# Pairing with the strand edges of a FecR family protein

An exposed β-strand offers hydrogen bonds to any backbone that can line up with it, but the partner's side chains must also suit the surroundings. On this FecR family protein from Acetobacter, those surroundings mix aromatic rings with charges of both signs. The designed partner is a 75-residue minibinder.

Target sequence: LQGEALFDVRHDESRPFRVFADDFIATDIGTVFDVRTDVTTTAVAVRQGVVHVASLRVPAVDRDLHAGEWVRIENGQPVAGTSAIEAIGAWRDGTLITDDEAVSDVIAALRPWTTAKIVVTGQKLADKRVTGNYDLRQPEASLRLLIATYGGKVRFLTPWLGLVTDH

Starting binder: NLKLLFPRRAFIELNEDGEIKIYVNGKEVIIPPDEKERKIKLKGGKVKIKIKKLPDGSKELKIKFLDEDEEDEDN

Predicted complex (target, then binder):
Amino acid sequence: LQGEALFDVRHDESRPFRVFADDFIATDIGTVFDVRTDVTTTAVAVRQGVVHVASLRVPAVDRDLHAGEWVRIENGQPVAGTSAIEAIGAWRDGTLITDDEAVSDVIAALRPWTTAKIVVTGQKLADKRVTGNYDLRQPEASLRLLIATYGGKVRFLTPWLGLVTDH
Amino acid sequence: NLKLLFPRRAFIELNEDGEIKIYVNGKEVIIPPDEKERKIKLKGGKVKIKIKKLPDGSKELKIKFLDEDEEDEDN
């Protein structure tokens, strides 16, 4: 079961608010943060304020996240980093904002928005890095732009199946 | 094709009075401060939200996105 939620918690005189999403416990007062869960990962990213995150299954994730900071649990391991604040929750407005991200990660971010299954052939593109903004309202066009930058092509063999090649 | 309204996306606003507004699948759903549970039907699934007020004054919110063919936890 996979999903994503953006929380806007407005408190000026109340006690802390706790959110339980899959493995994460996020505790905050007056924050804006994003939580995403898919089959293999759970991630929290903070757009505004400070969120304390914890997980009973992965104690090493326990930390405070400030605006621009994120943490995810991937294969039982915490991975932390930072992103541009405007990128966090941008999907609410139909935009995918990337800053020095692996092309494979950007393809994975676009895939839920496409109607066709996207299959990537070859490994040359997967580790290349990209910075850019993509229109989630036109995800196939966004994928073509991403791939063409590195000399690749996107071909749709049927309306339900697209191939990404590195030539 | 509703690419921008992917059914597993929600925007959740917790107001100062404890009211929760949820924007999901083009709908606005308002949950009053004392409500403990709400199910929201989506295209291709549902969202289950549980809210619990703790003795120390804090609130817990649990959110799950469920497929149409997943078992209902209310069983």

In the starting design, binder strand 1 pairs with the target's backbone from E4 to R10, and strand 6 pairs with target R18 and F20. All structures here are computed, so every effect on binding is a prediction, not a measurement. Each step mutates the incumbent, the best design so far, and mutation positions always refer to the binder.

## 1. Position 23

The first mutation is Y to F at position 23, in strand 2, where the tyrosine grazes target R92. Predicted binding is essentially unchanged, and the incumbent stays. The phenylalanine makes no lasting target contact, suggesting that the hydroxyl contributes little.

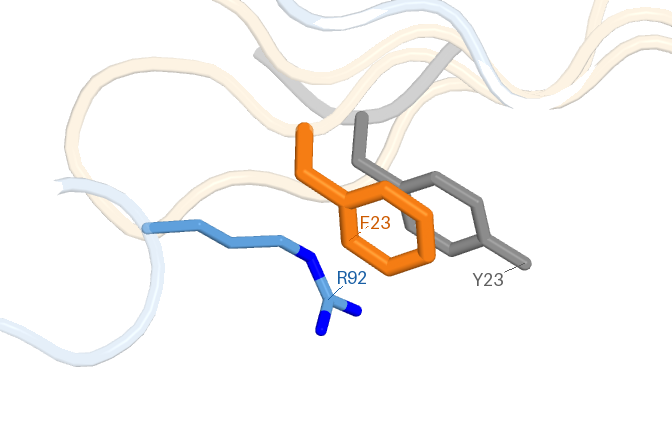
Y to F at position 23 beside target R92, with the old side chain gray, the new one orange and target residues blue. Only one of the repeated predictions is pictured each time, with dashes for its possible hydrogen bonds; the discussion ignores those that don't recur across predictions.

## 2. Positions 13 and 65

E to H at position 13 accompanies F to S at position 65. The glutamate lies near the like-charged target D8, and the phenylalanine rests on target L1 and G3. The pair is predicted to bind far worse, with no reliable pose. Lost aromatic packing may outweigh any relief of repulsion, but neither mutation is isolated.

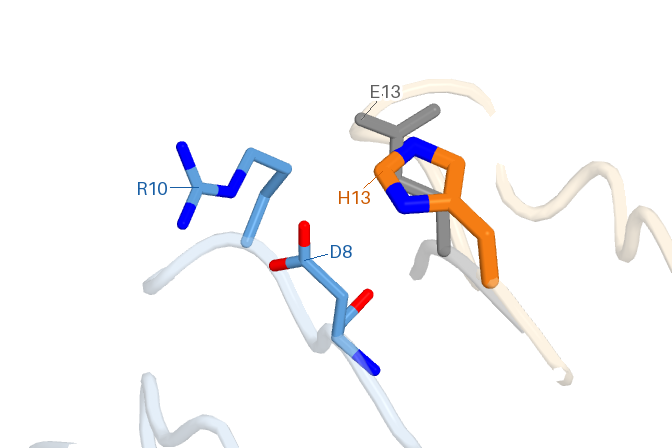
E to H at position 13, with target D8 and R10.

## 3. Position 10

A to R at position 10 replaces a strand 1 residue whose backbone hydrogen-bonds to target E4 and L6. The variant comes out far behind in the prediction, and its placement is uncertain. A long, charged side chain may be hard to accommodate where the backbones meet.

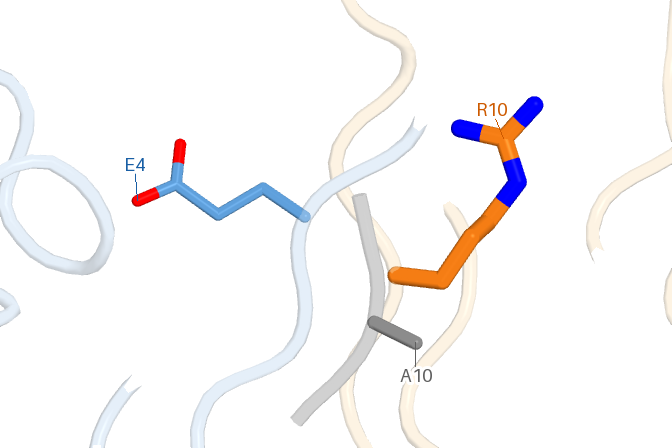
A to R at position 10, overlaid on the earlier design's pose, with target E4.

## 4. Positions 16 and 60

This step combines E to I at position 16 with E to V at position 60. Binder E16 lies against target R10 and bonds to its backbone, while binder E60 contacts target F20. Together the mutations are expected to reduce affinity. The isoleucine keeps the backbone bond and meets target F17, and the valine adds contact with target R18. Extra packing perhaps fails to repay the loss of two acids near arginines.

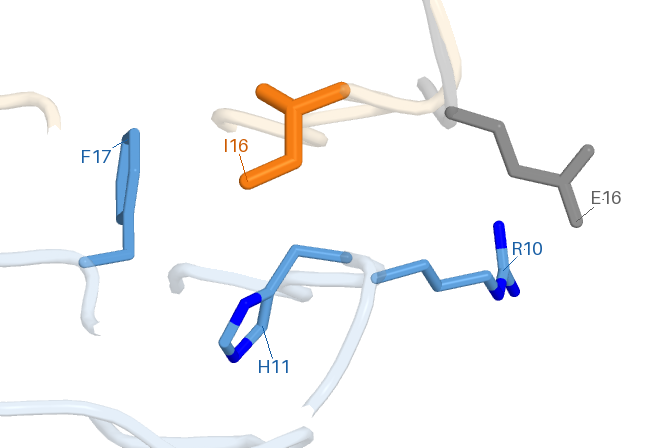
E to I at position 16, with the old binder overlaid on the new pose, and target R10, H11 and F17.

## 5. Position 61

L to D at position 61 alters a strand 6 residue that packs against target F17 and pairs with the backbone of target R18 and F20. The variant is predicted to bind more weakly, and no dependable pose emerges. Burying a carboxylate against an aromatic surface is probably costly.

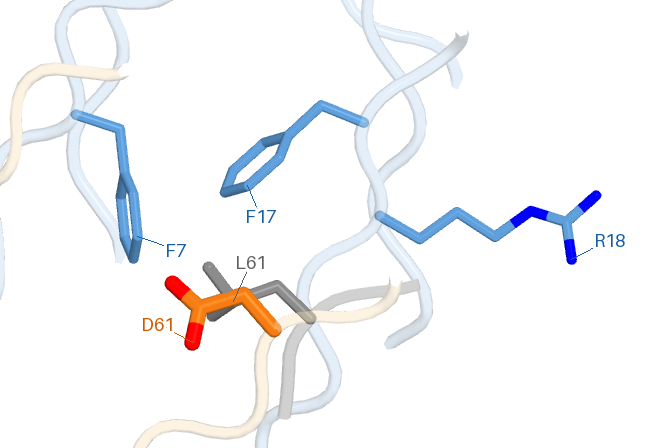
L to D at position 61, with target F7, F17 and R18.

## 6. Position 66

Binder L66 only brushes target L1, and the mutation is L to I at position 66. The prediction is level, so leucine stays. Isoleucine makes the same glancing contact, and a salt bridge appearing between binder E60 and target R18 brings no evident net gain.

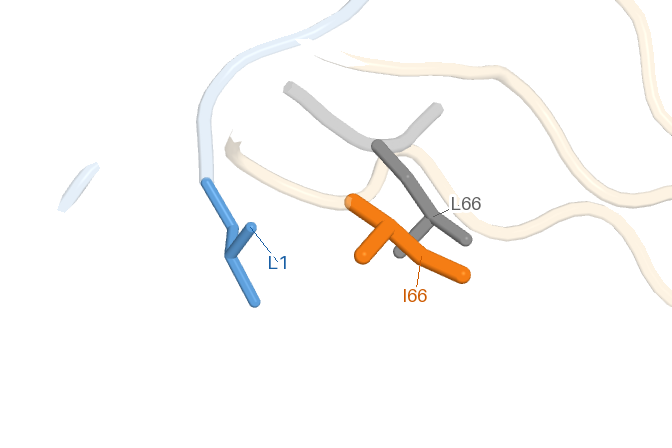
L to I at position 66, with target L1.

## 7. Positions 11 and 59

F to Y at position 11 comes with K to M at position 59. The phenylalanine lies against target L6, D8 and R92; the lysine contacts target F17 and bonds to the backbone of target R18. The pair comes out ahead in the prediction and becomes the incumbent.

Tyrosine preserves the ring's packing and adds a hydrogen bond to target D8. Methionine keeps the lysine's contacts and gains a backbone bond to target P16, while binder L61 now reaches target F7. A donor beside an acid and a neutral chain beside a ring both make chemical sense, but the credit cannot be divided.

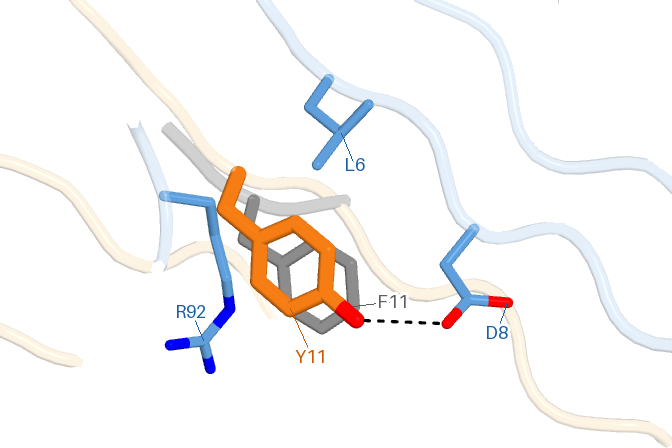
F to Y at position 11, with target L6, D8 and R92.

## 8. Position 10

A to V at position 10 revisits the alanine paired with target E4 and L6. Predicted affinity hardly moves, and alanine is retained. Valine keeps the backbone bonds and touches target A5, but the pose shifts, separating binder R8 from target Q2 and binder R9 from target W113. Gains and losses may cancel.

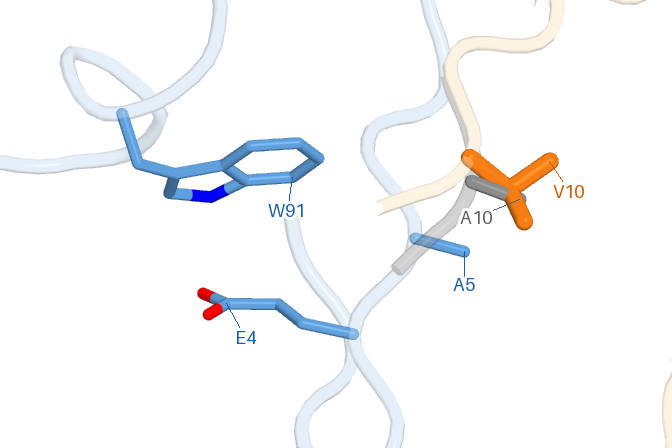
A to V at position 10, with target E4, A5 and W91.

## 9. Position 15

N to E at position 15 changes a strand 1 residue that skims target R10 and R15. The mutation is expected to enhance affinity and is carried forward. Glutamate forms a salt bridge with target R10, so complementary charge is the likely reason. Binder L2 also settles against target R92.

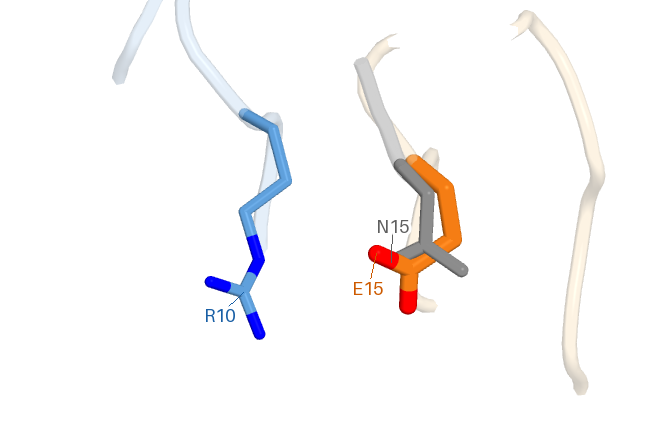
N to E at position 15, with target R10.

## 10. Positions 15 and 58

E to D at position 15 is joined by S to D at position 58. The glutamate bridges to target R10, and the serine sits against target P16. This variant is predicted to bind much more weakly. Binder D58 gains a salt bridge with target R18, but D15 scarcely reaches target R10, and binder L2 leaves target R92. The shorter acid at 15 may be responsible, although D58 could contribute.

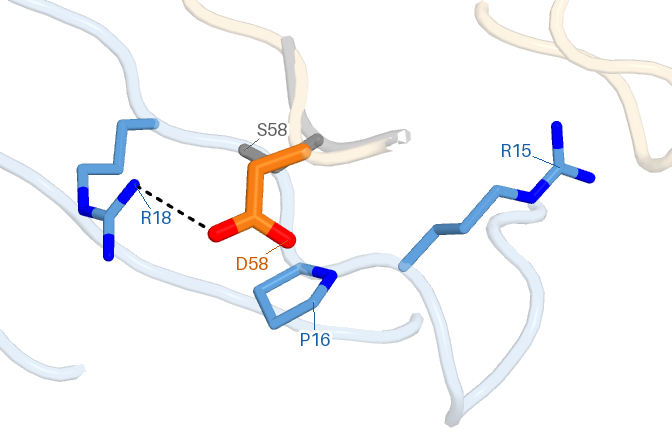
S to D at position 58, with target R15, P16 and R18.

## 11. Positions 10 and 60

Here A to F at position 10 goes with E to S at position 60. The alanine pairs with target E4 and L6; the glutamate now bridges to target R18 as well as touching F20. The combination falls far behind in the prediction. Phenylalanine keeps the backbone bonds and meets target A5, but serine forfeits the salt bridge, and packing on target E4, A21 and R92 is lost elsewhere. Either the added bulk or the missing charge could be at fault.

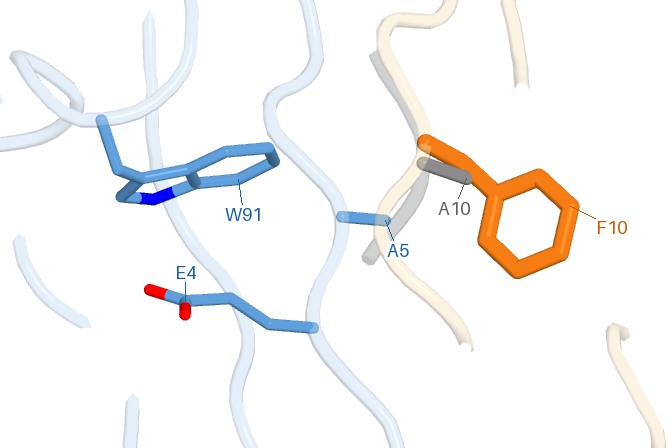
A to F at position 10, with target E4, A5 and W91.

## 12. Position 7

P to K at position 7 replaces a loop residue resting on target P112 and W113. The variant is predicted to bind worse. Lysine finds no stable contact, and binder L2 loses target R92. Proline probably supplies both a nonpolar surface and a restraint on the loop.

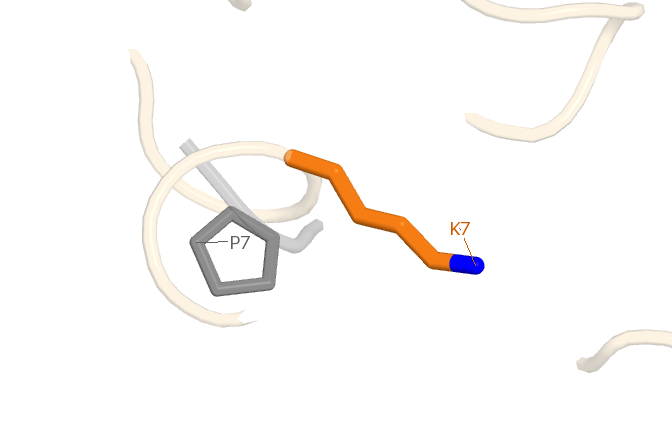
P to K at position 7, with the old binder overlaid on the new pose and no target residue near enough to draw.

## 13. Position 10

With A to N at position 10, the residue paired with target E4 and L6 becomes an amide. This is expected to reduce affinity sharply, and the pose is unresolved. Like arginine, asparagine may bring polar groups to a spot that cannot satisfy them.

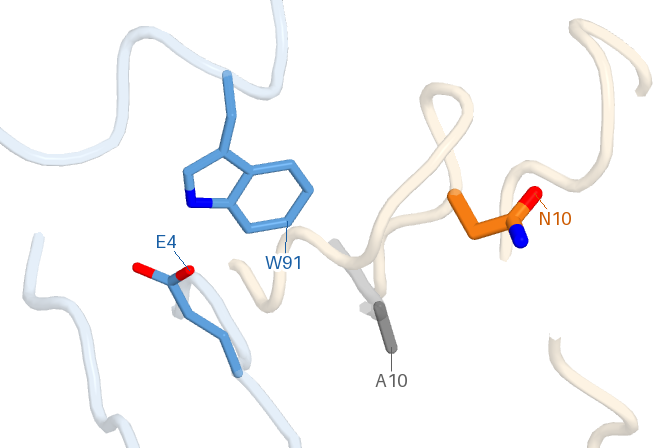
A to N at position 10, overlaid on the earlier design's pose, with target E4 and W91.

## 14. Positions 10 and 60

A to T at position 10 is combined with E to L at position 60, altering the residue paired with target E4 and L6 and the one contacting target R18 and F20. The result is predicted to bind far worse, without a trustworthy pose. Threonine resembles the tolerated valine in shape, so its hydroxyl or the loss of the acid at 60 seems likelier to matter than size.

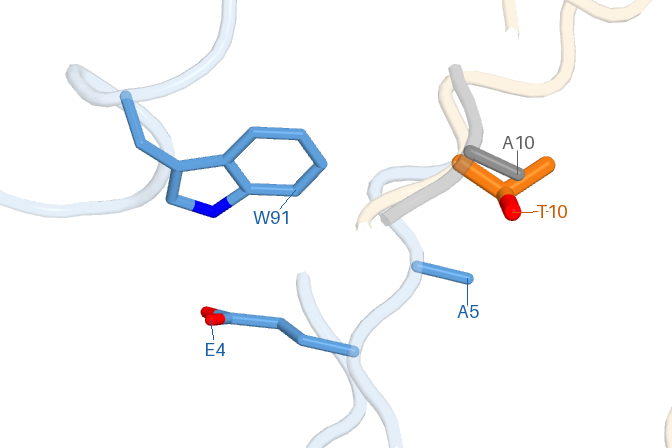
A to T at position 10, with target E4, A5 and W91.

## 15. Positions 15 and 60

The mutations are E to K at position 15 and E to I at position 60, whose glutamates bridge to target R10 and R18 respectively. The variant comes out far behind in the prediction. Lysine hydrogen-bonds to target R15 through backbone and isoleucine still touches target F20, but both salt bridges vanish. Making the binder more positive beside these arginines is a plausible cause.

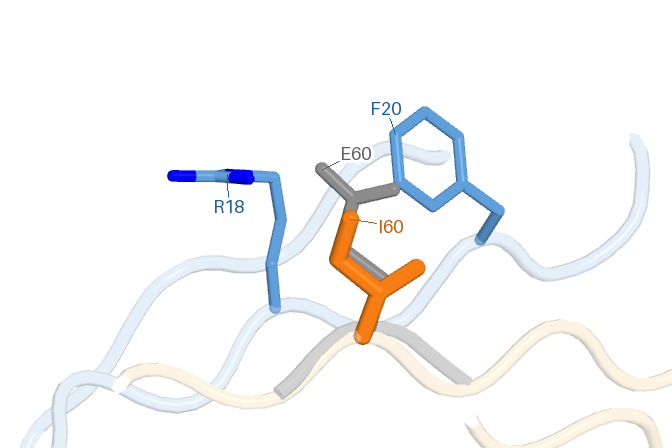
E to I at position 60, with target R18 and F20.

## 16. Position 64

K to Y at position 64 changes a strand 6 residue with no persistent target contact. The mutation is expected to reduce affinity greatly. Tyrosine makes no lasting contact either, while binder R8 and F65 lose interactions with target Q2. These changes do not readily explain so large an effect.

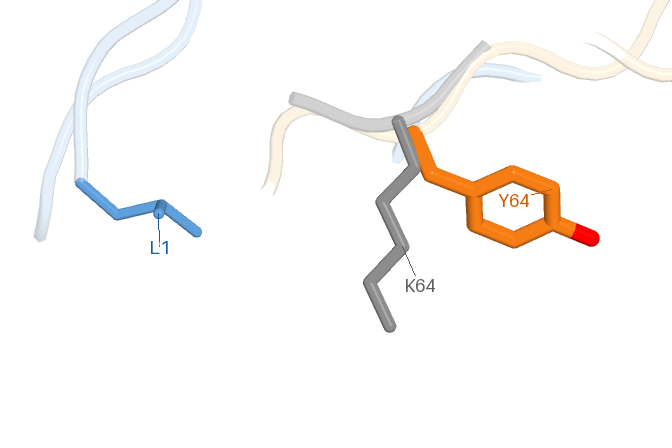
K to Y at position 64, with target L1.

## 17. Positions 1 and 9

N to E at position 1 accompanies R to N at position 9. Binder N1 grazes target R92, D93 and R137; binder R9 packs against target W91, W113 and E4, forming a salt bridge with the last. The pair is predicted to bind more weakly. The new glutamate holds no steady contact, and N9 keeps the tryptophans but loses target E4. The broken salt bridge is the likelier cause, though it is not tested alone.

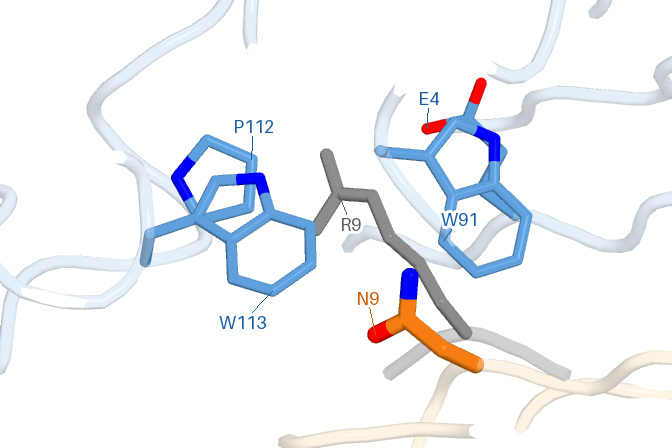
R to N at position 9, with target E4, W91, P112 and W113.

## 18. Position 6

F to P at position 6 replaces a loop residue lying against target W91, R92 and W113. The variant is predicted to bind more tightly and becomes the incumbent. Proline packs on target P112 and W113, and binder L5 takes up contact with target W91. Binder R9 leaves target W113 and replaces binder R8 in bonding to the backbone of target Q2. A stiffer loop may seat better on this helical patch.

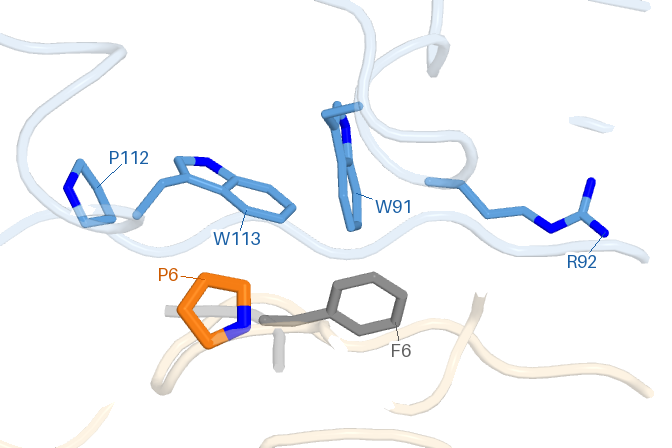
F to P at position 6, with target W91, R92, P112 and W113.

## The resulting design

The best design carries F to P at position 6, F to Y at position 11, N to E at position 15 and K to M at position 59. It comes out far ahead of the start in the prediction, with a confidently modeled interface.

Final binder: NLKLLPPRRAYIELEEDGEIKIYVNGKEVIIPPDEKERKIKLKGGKVKIKIKKLPDGSMELKIKFLDEDEEDEDN

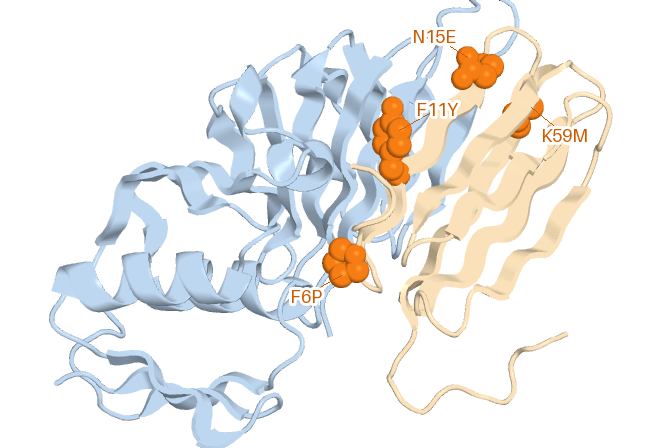
The final complex, with the target pale blue, the binder pale orange and side chains that differ from the start as orange spheres.

## What the target wants

The predictions favor two paired strands. Binder positions 10, 12 and 14 hydrogen-bond along the target's backbone from E4 to R10, and positions 59, 61 and 63 do so from P16 to F20. Position 10 suits alanine or valine, and position 61 suits leucine against target F7 and F17. Tyrosine at 11, bonded to target D8, and methionine at 59, against target F17, are favored as a pair. Prolines are preferred at 6 and 7, near target P112 and W113.

The modeled interface also favors complementary charge, with arginine at 9 for target E4 and glutamate at 60 for target R18, though the evidence for both comes from paired mutations. Glutamate at 15 helps on its own in the prediction, but its salt bridge to target R10 is not among the final model's contacts.

The predictions disfavor polar side chains at 10, aspartate at 61, lysine at 7 and, for unclear reasons, tyrosine at 64. Combinations that remove F65 or replace the glutamates at 15, 16 or 60 also come out behind, even when they add contacts.